# Mutations in a minibinder against RNA polymerase sigma-70 factor

The target is the RNA polymerase sigma-70 factor from Bacteroidota.

Target sequence: MKSIMMIDEKELLNRLQNGDQLAFSHVFTTYYSGMCLFAEKYVGTEYAEDITENVFLKLLEAAIPFNDSTHLKAYLYRSVKHSCLDWLKSKTREYTRHSAYIEAYNEPQLSYLTRIMETETIRILYNALESLPDQTAQVMKMTYLDGLSNQKTADELGVSINTVKTHKQRGLGKLRQILPKEHFGILLVFLFS

Starting binder sequence: MTYEEAPAFARELVELYRKGIFKSYAEVIAYAYFYLKDMENEEVYYSVFMNIVGLFDEDDDNQ

Backbone model:
């Protein structure tokens, strides 16, 4: 499967390390839009392009010996995130408080948790849901898994919106009893992803 | 953090979401998870999350 991929990845990265303009252009066009979308999450559309362009300029200057494209992507992601945090720290005192929360947040850790728990989390969640009373399980499936609003769920079940909320709280209360502390937090990340 | 402080902490995090600092519910939950992962008091740990989720539930009623 992997053998039908692009022309020599190692040659591309070696040429990038040596400042080859064609290698840089290829890397830029491959990753630039995705990195801009990532930066927009932190600094908005207005500043995302400038921050991202500066990261690519630093990439060209750094002459980094990347092992593979995964190493390159991780470098770009981390560099853009770090530059976004620096930009936020340079804003008014009001935004300095908010940038501290962003610094504690780590996108690679969230992605890692999602990846390692994806199959097991789904299995654990469905098993736990089957231990709930039938209507509680149904409400939780309709809202958290199927994405229906509380009002739409209430309408379909013929109950009040407060009844839906009560079932959701009871269901979450049961899940906290079934799951170790660490797993409960990870499942919540998954449910709200 | 004490048990009495957990609801206020949860409200602060959700307020940051409402202000656009956190861009998704998942970001709020992930931040809380890593902030609290070494918390020994499980009641505080669970209280923070239950308060966050309850506040999200209120926001979803506006859809």
């Amino acid at each position: 499967m992997k053998s039908i991929m692009m022309i020599d990845e190692k040659e591309l990265l070696n040429r990038l390390q040596n400042g080859d303009q064609l290698a840089f252009s290829h890397v830029f066009t491959t990753y630039y839009s995705g990195m801009c979308l990532f930066a927009e999450k932190y600094v908005g559309t207005e500043y995302a392009e400038d921050i991202t362009e500066n990261v690519f300029l630093k990439l060209l200057e750094a002459a980094i010996p990347f092992n593979d494209s995964t190493h390159l992507k991780a470098y770009l992601y981390r560099s853009v995130k770090h530059s976004c945090l620096d930009w936020l720290k340079s804003k008014t005192r009001e935004y300095t408080r908010h940038s501290a929360y962003i610094e504690a947040y780590n996108e690679p850790q969230l992605s890692y948790l999602t990846r390692i728990m994806e199959t097991e989390t789904i299995r654990i969640l469905y098993n736990a849901l089957e231990s709930l009373p039938d209507q509680t399980a149904q409400v939780m499936k309709m809202t958290y898994l199927d994405g229906l609003s509380n009002q739409k769920t209430a309408d379909e079940l013929g109950v009040s919106i407060n009844t839906v909320k009560t079932h959701k709280q009871r269901g979450l209360g049961k899940l906290r009893q079934i799951l170790p502390k660490e797993h409960f937090g990870i499942l919540l990340v998954f449910l709200f992803s | 953090m004490t048990y009495e402080e957990a609801p206020a902490f949860a409200r602060e995090l959700v307020e940051l979401y409402r202000k656009g600092i956190f861009k998704s519910y998942a970001e709020v939950i992930a931040y809380a998870y890593f902030y609290l992962k070494d918390m020994e008091n499980e009641e505080v740990y669970y209280s923070v999350f239950m308060n966050i989720v309850g506040l999200f539930d209120e926001d979803d009623d506006n859809q």

All structures and binding effects described here are computed, and none comes from a laboratory measurement.

## F34Q

The starting binder is the initial reference, the best design so far, on which mutations are made and judged. Its Phe34, in helix 2, rests against target Gln109 and Leu113. With F34Q, predicted binding holds steady. Gln34 meets target Tyr105 instead, suggesting that the ring is dispensable. The reference stays.

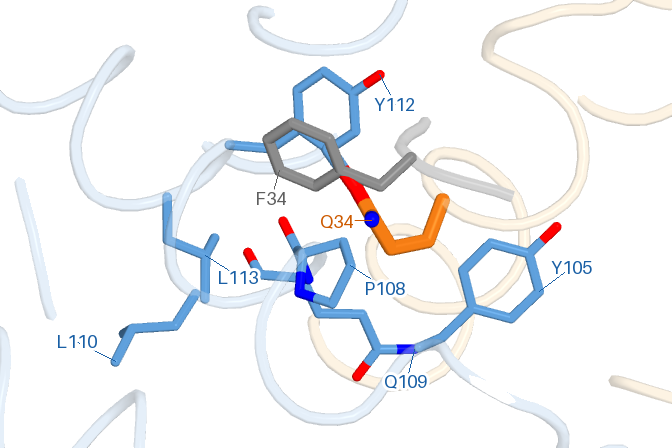
F34Q, with the old side chain gray, the new one orange, and target residues including Tyr105, Gln109 and Leu113 blue. In every panel, a dashed line is a polar contact in that particular model; the text follows the consensus of the predictions, so the two can differ.

## E42M+Y46V

In binder helix 3, Glu42 touches target Lys181, and Tyr46 lies against Arg176, Lys181 and Phe184. The double substitution reduces predicted affinity, and is dropped. No reliable binding mode emerges. Valine may be too short to replace the ring, while methionine removes a favorable charge near the lysine.

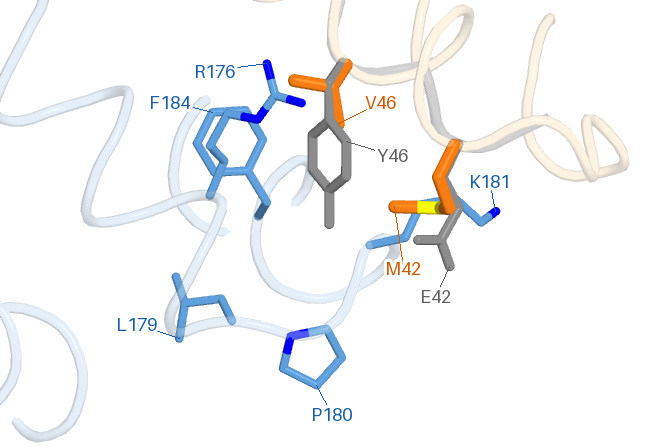
E42M+Y46V overlaid on the reference pose, near target Arg176, Lys181 and Phe184.

## Y46F+D57E

Binder Tyr46 covers target Arg176, Lys181 and Phe184, while Asp57, farther along helix 3, hydrogen-bonds to target Asn150 and forms a salt bridge with Lys168. The variant shows better predicted binding and becomes the reference. The binder shifts, but both positions keep their partners. The hydroxyl appears unnecessary, and the longer glutamate may reach more comfortably, though neither effect is isolated.

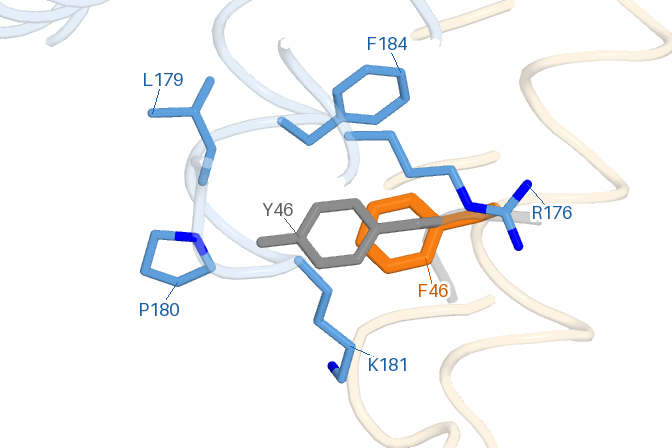
Y46F beside target Arg176, Lys181 and Phe184.

## L16Q+Y33F+F46Y+F49L

Binder Leu16, in helix 1, touches target His98, and Tyr33, in helix 2, touches Leu113, Glu182, Gly185 and Ile186. In helix 3, Phe46 covers target Arg176, Lys181 and Phe184, and Phe49 meets Leu188. Under these mutations, predicted affinity goes up, and all are carried forward.

Gln16 has no lasting partner, Phe33 gives up only Leu113, and positions 46 and 49 keep their contacts. In the shifted pose, binder Ala30 reaches target Val189, Glu43 pairs with target Arg176, and Tyr45 hydrogen-bonds to the target's Gly185 backbone. Smaller side chains at 33 and 49 may let the helices settle closer.

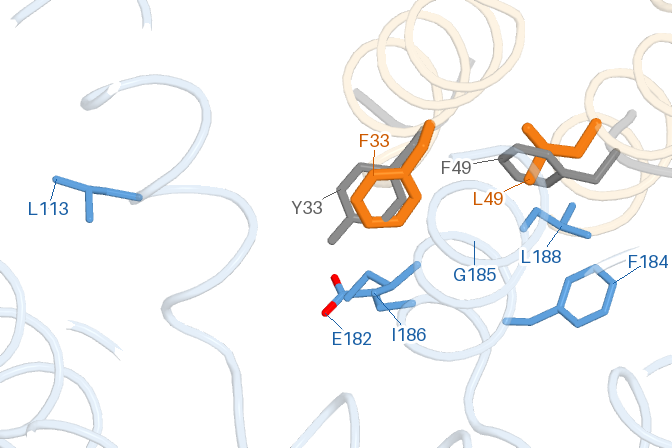
Y33F and F49L near target Glu182, Gly185, Ile186 and Leu188.

## F33A+E43D+Y46S+L49M

Binder Phe33 lies across target Glu182, Gly185 and Ile186, Glu43 pairs with Arg176, Tyr46 covers the patch around Phe184, and Leu49 touches Leu188. If the binder takes on these mutations, its engagement will likely be impaired, so the reference stays. Ala33 moves to target Tyr112, Asp43 loses the salt bridge, and Ser46 retains only Arg176, while Met49 still meets Leu188. Lost aromatic surface plausibly contributes.

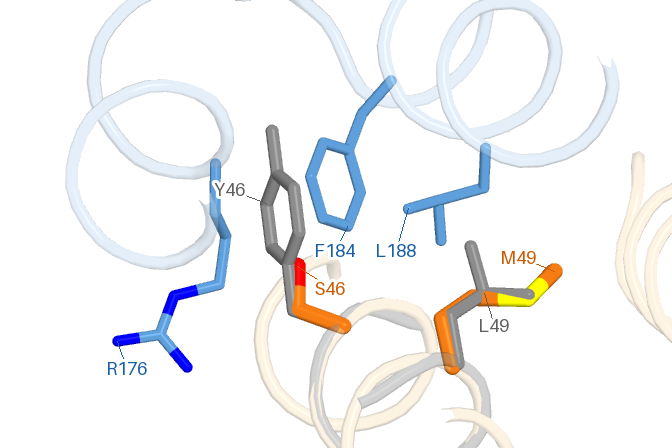
Y46S and L49M near target Arg176, Phe184 and Leu188, with the reference overlaid on the new pose.

## K37D+Y45Q

Binder Lys37, in helix 2, makes a backbone hydrogen bond with target Lys181. Tyr45, in helix 3, leans on that lysine and hydrogen-bonds to the backbone of target Lys181 and Gly185. For this variant, predicted affinity declines sharply, and it is discarded. Asp37 gains salt bridges to target Lys81 and Lys181, but the binder moves and Gln45 bonds only to Lys181. The new charge pairs apparently cannot replace the tyrosine's anchoring.

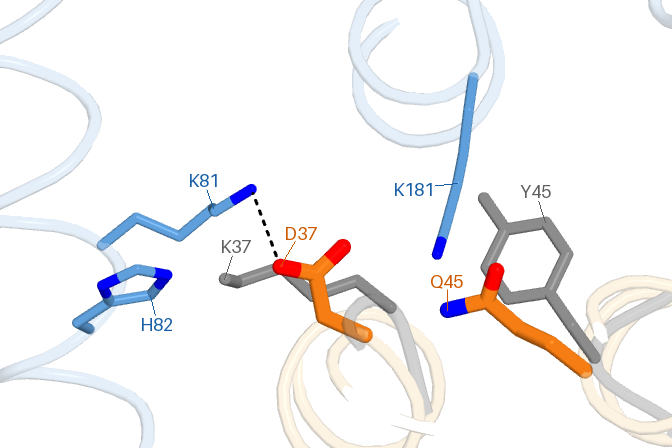
K37D+Y45Q near target Lys81 and Lys181, with the reference overlaid on the new pose.

## A30D+K37Q

In helix 2, binder Ala30 touches target Val189, and Lys37 makes its backbone bond with Lys181. With A30D+K37Q, predicted binding weakens greatly, and neither is kept. In a displaced pose, Asp30 hydrogen-bonds to target Tyr105 and Ser111, and Gln37 to Tyr112. Burying a carboxylate against valine is costly, which may drive the move.

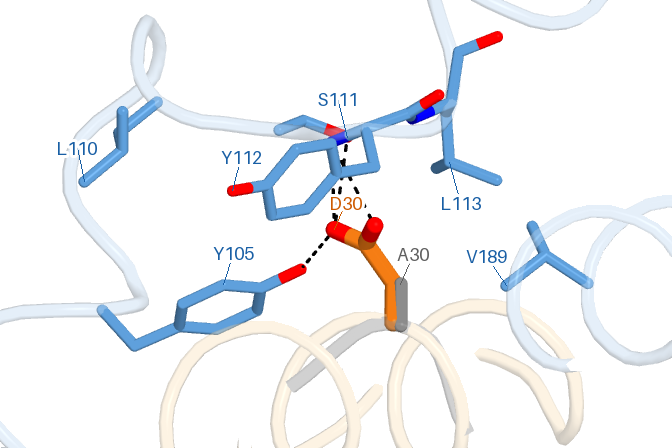
A30D near target Tyr105, Ser111 and Val189, with the reference overlaid on the new pose.

## V53Y

Binder Val53, in helix 3, sits against target Leu188 and Phe192. The V53Y substitution strongly reduces predicted affinity and is dropped. Tyr53 adds target Leu172, but the binder shifts, separating its Phe33 from target Gly185 and breaking the backbone bond from its Met39 to target Lys181. The ring is probably too bulky here.

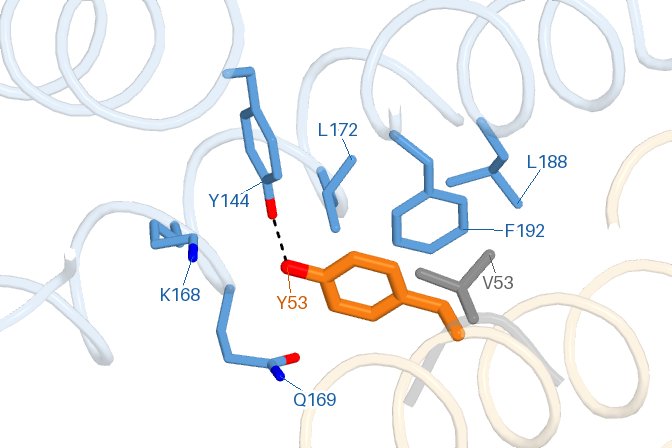
V53Y near target Leu172, Leu188 and Phe192, with the reference overlaid on the new pose.

## Y25R

Binder Tyr25, in helix 2, touches target Phe192. The Y25R variant shows better predicted binding and becomes the reference. Arg25 keeps that contact, while a hydrogen bond from binder Glu57 to target Tyr144 disappears. A cation–π interaction with Phe192 is possible, but the contacts alone do not explain the gain.

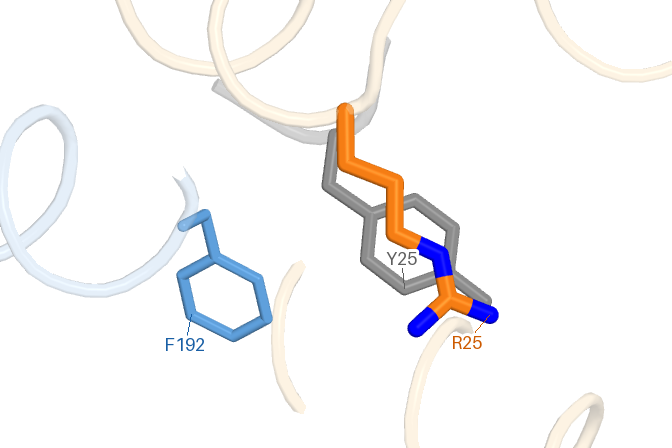
Y25R beside target Phe192.

## I21L+A26Y+D38E+Y45Q

Binder loop residues Ile21 and Asp38 graze target Tyr105 and Lys181, respectively, and Ala26 in helix 2 skims Val189, Phe192 and Ser193. Tyr45 bonds to the target backbone at Lys181 and Gly185. Under these mutations, predicted affinity goes down steeply, leaving the reference in place. No dependable pose is found. Crowding by Tyr26 and loss of the Tyr45 anchor are both plausible causes.

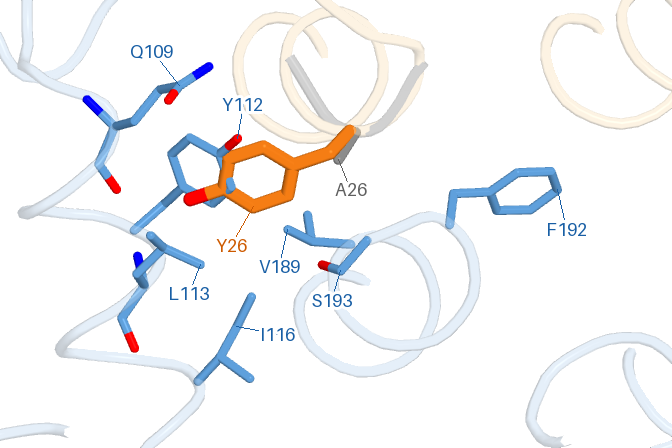
A26Y overlaid on the reference pose, near target Val189, Phe192 and Ser193.

## R25Q+E27Q+E42D+E57G

Binder Arg25, Glu27 and Glu42 touch target Phe192, Tyr105 and Lys181, respectively, and Glu57 bonds to Asn150 and Lys168. With these replacements, engagement will likely be impaired, so none is kept. Gln25 stays on Phe192 and Asp42 forms a salt bridge with Lys181, but Gln27 and Gly57 lack steady partners. Glycine removes a charge pair and may also loosen the helix.

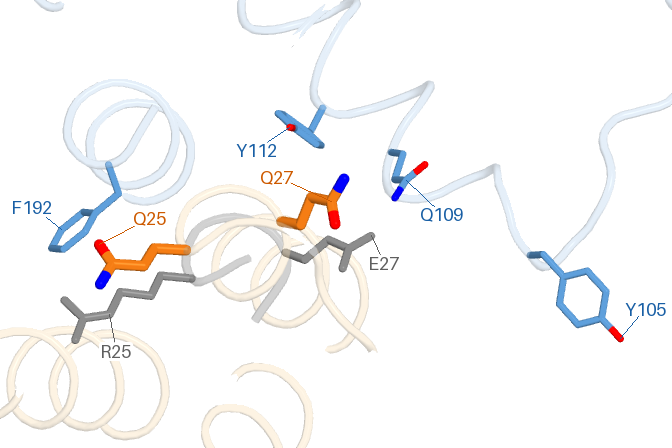
R25Q and E27Q near target Tyr105 and Phe192.

## E27Y+I29W+F34K+E57T

In helix 2, binder Glu27 touches target Tyr105, Ile29 nestles among Leu188, Val189 and Phe192, and Phe34 now meets Tyr112. Glu57 bonds to target Asn150 and Lys168. For this variant, predicted affinity declines sharply, and the reference stays. Trp29 keeps the hydrophobic partners and bonds to the Phe192 backbone, but Tyr27 and Lys34 disengage, and Thr57 loses its polar bonds. The large indole may displace the binder.

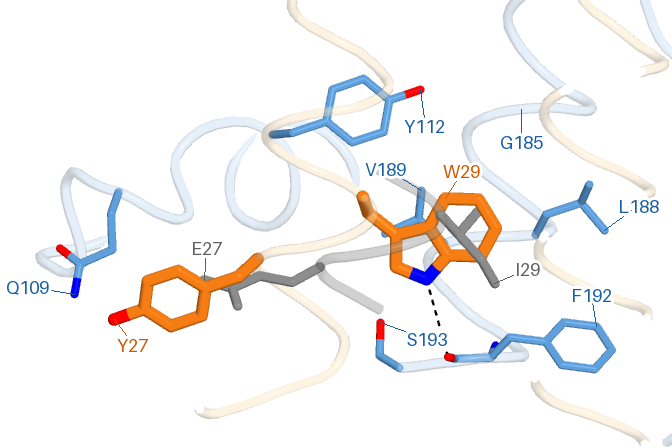
I29W and E27Y near target Tyr112, Leu188, Val189 and Phe192.

## Y46D+L49V

Binder Tyr46 covers target Arg176, Lys181 and Phe184, and Leu49 meets Leu188. With Y46D+L49V, predicted binding weakens greatly, and the pair is dropped. Asp46 forms a salt bridge with Arg176 but leaves the other partners. Val49 still touches Leu188, while binder Tyr45 loses its bonds to the target backbone. Charge seems a poor substitute for the ring's broad surface.

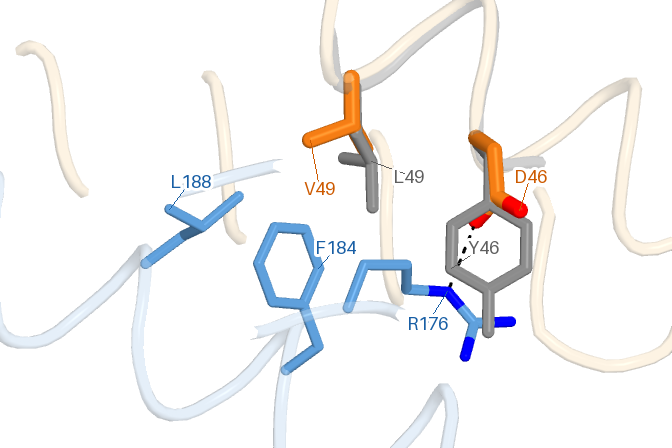
Y46D+L49V near target Arg176, Phe184 and Leu188, with the reference overlaid on the new pose.

## M39L

Binder Met39, in the loop between helices 2 and 3, makes a backbone hydrogen bond with target Lys181. The M39L substitution is roughly neutral for predicted affinity, so the reference stays. Leu39 keeps the bond, consistent with an interaction that needs no particular side chain.

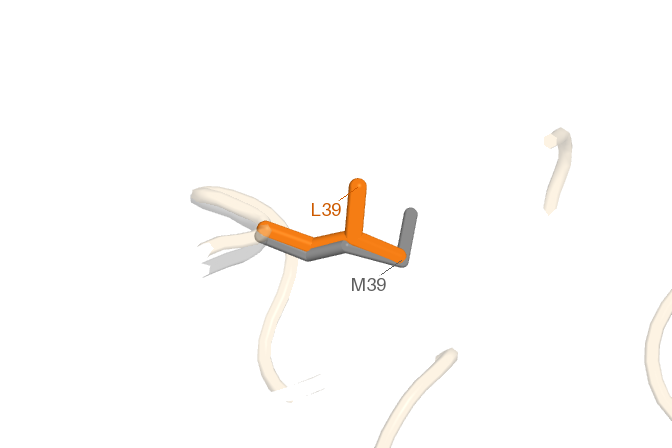
M39L with the reference overlaid on the new pose, and no target residue close enough to draw.

## F34M

Binder Phe34 rests on target Tyr112. The F34M variant shows essentially unchanged predicted binding and is not adopted. Met34 reaches target Tyr42, Leu85 and Leu113, while binder Tyr31 trades target Tyr105 for Ile102. As with F34Q, this edge of the interface appears adaptable.

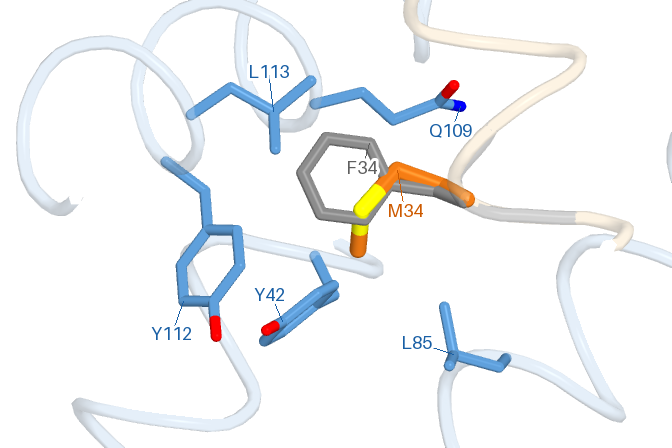
F34M near target Tyr42, Leu85, Tyr112 and Leu113, with the reference overlaid on the new pose.

## R25Y+Y46R+V53M+E57R

Binder Arg25 touches target Phe192, Tyr46 covers Arg176, Lys181 and Phe184, Val53 meets Leu188 and Phe192, and Glu57 bonds to Asn150 and Lys168. Under these mutations, predicted affinity goes down steeply, and none is kept. The complex cannot be modelled with confidence. Both new arginines would face positive target residues, so repulsion is a likely contributor.

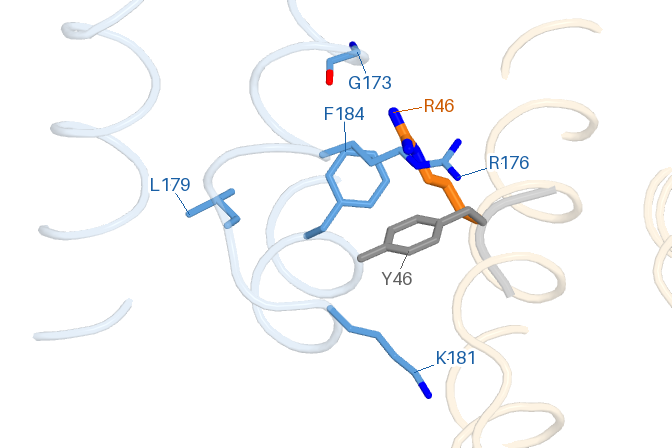
Y46R overlaid on the reference pose, near target Arg176, Lys181 and Phe184.

## R25N+A26L+A30F+D61N

Binder Arg25 touches target Phe192, Ala26 and Ala30 both skim Val189, and Asp61 in helix 3 pairs with Lys165. If the binder takes on these mutations, engagement will likely be severely impaired, so the reference stays. Leu26 meets target Val189 and Ser193, and Phe30 meets Gln109, Leu113 and Val189. However, Asn25 only brushes Phe192, Asn61 loses the salt bridge, and binder Phe22 and Tyr31 leave target Tyr105. The added bulk may lever helix 2 out of place.

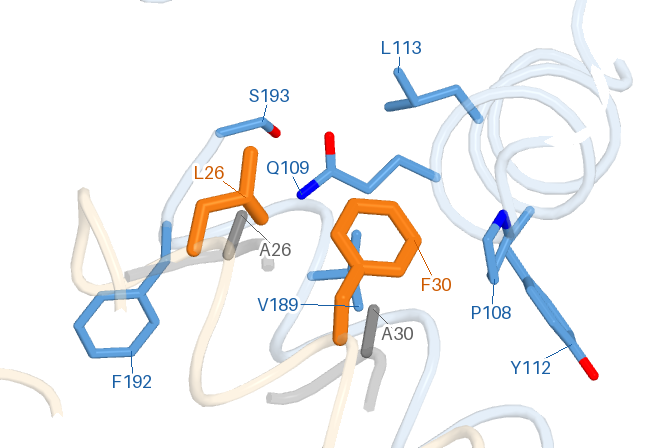
A26L and A30F near target Gln109, Leu113, Val189 and Ser193.

## Final design and target preferences

The best design carries L16Q+Y25R+Y33F+F49L+D57E. It is predicted to bind far better than the starting binder, with a confidently modelled interface.

Final binder sequence: MTYEEAPAFARELVEQYRKGIFKSRAEVIAYAFFYLKDMENEEVYYSVLMNIVGLFEEDDDNQ

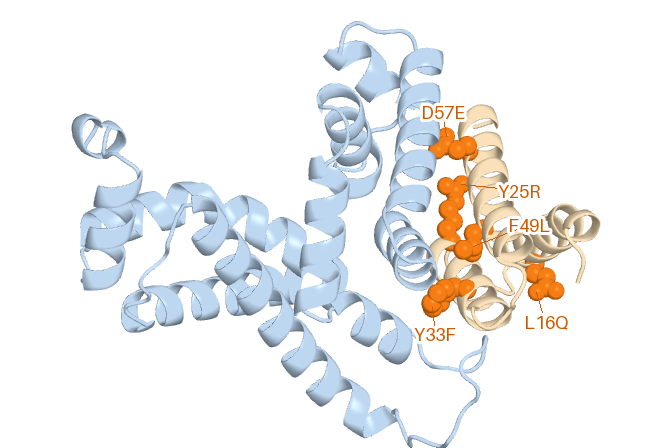
The final complex, with the target pale blue, the binder pale orange, and side chains that differ from the start as orange spheres.

The predictions favor a close hydrophobic fit along target Phe184 to Phe192, supplied by binder Ile29, Phe33, Leu49, Met50, Val53 and Phe56, with arginine at 25 beside target Phe192. They also favor an aromatic ring at binder position 46, tyrosine at 45 to bond with the target backbone, and acidic residues at 57 and 61 facing target Lys168 and Lys165. Binder positions 34 and 39 tolerate some variation.

Changes to avoid include tyrosine at 53, larger side chains at 26, 29 and 30, nonaromatic residues at 45 and 46, and positive charge facing the target's basic residues. Except for V53Y, these lessons rest on combined mutations and are less certain. Throughout, the predictions favor preserving the seating of the helices over adding contacts that displace them.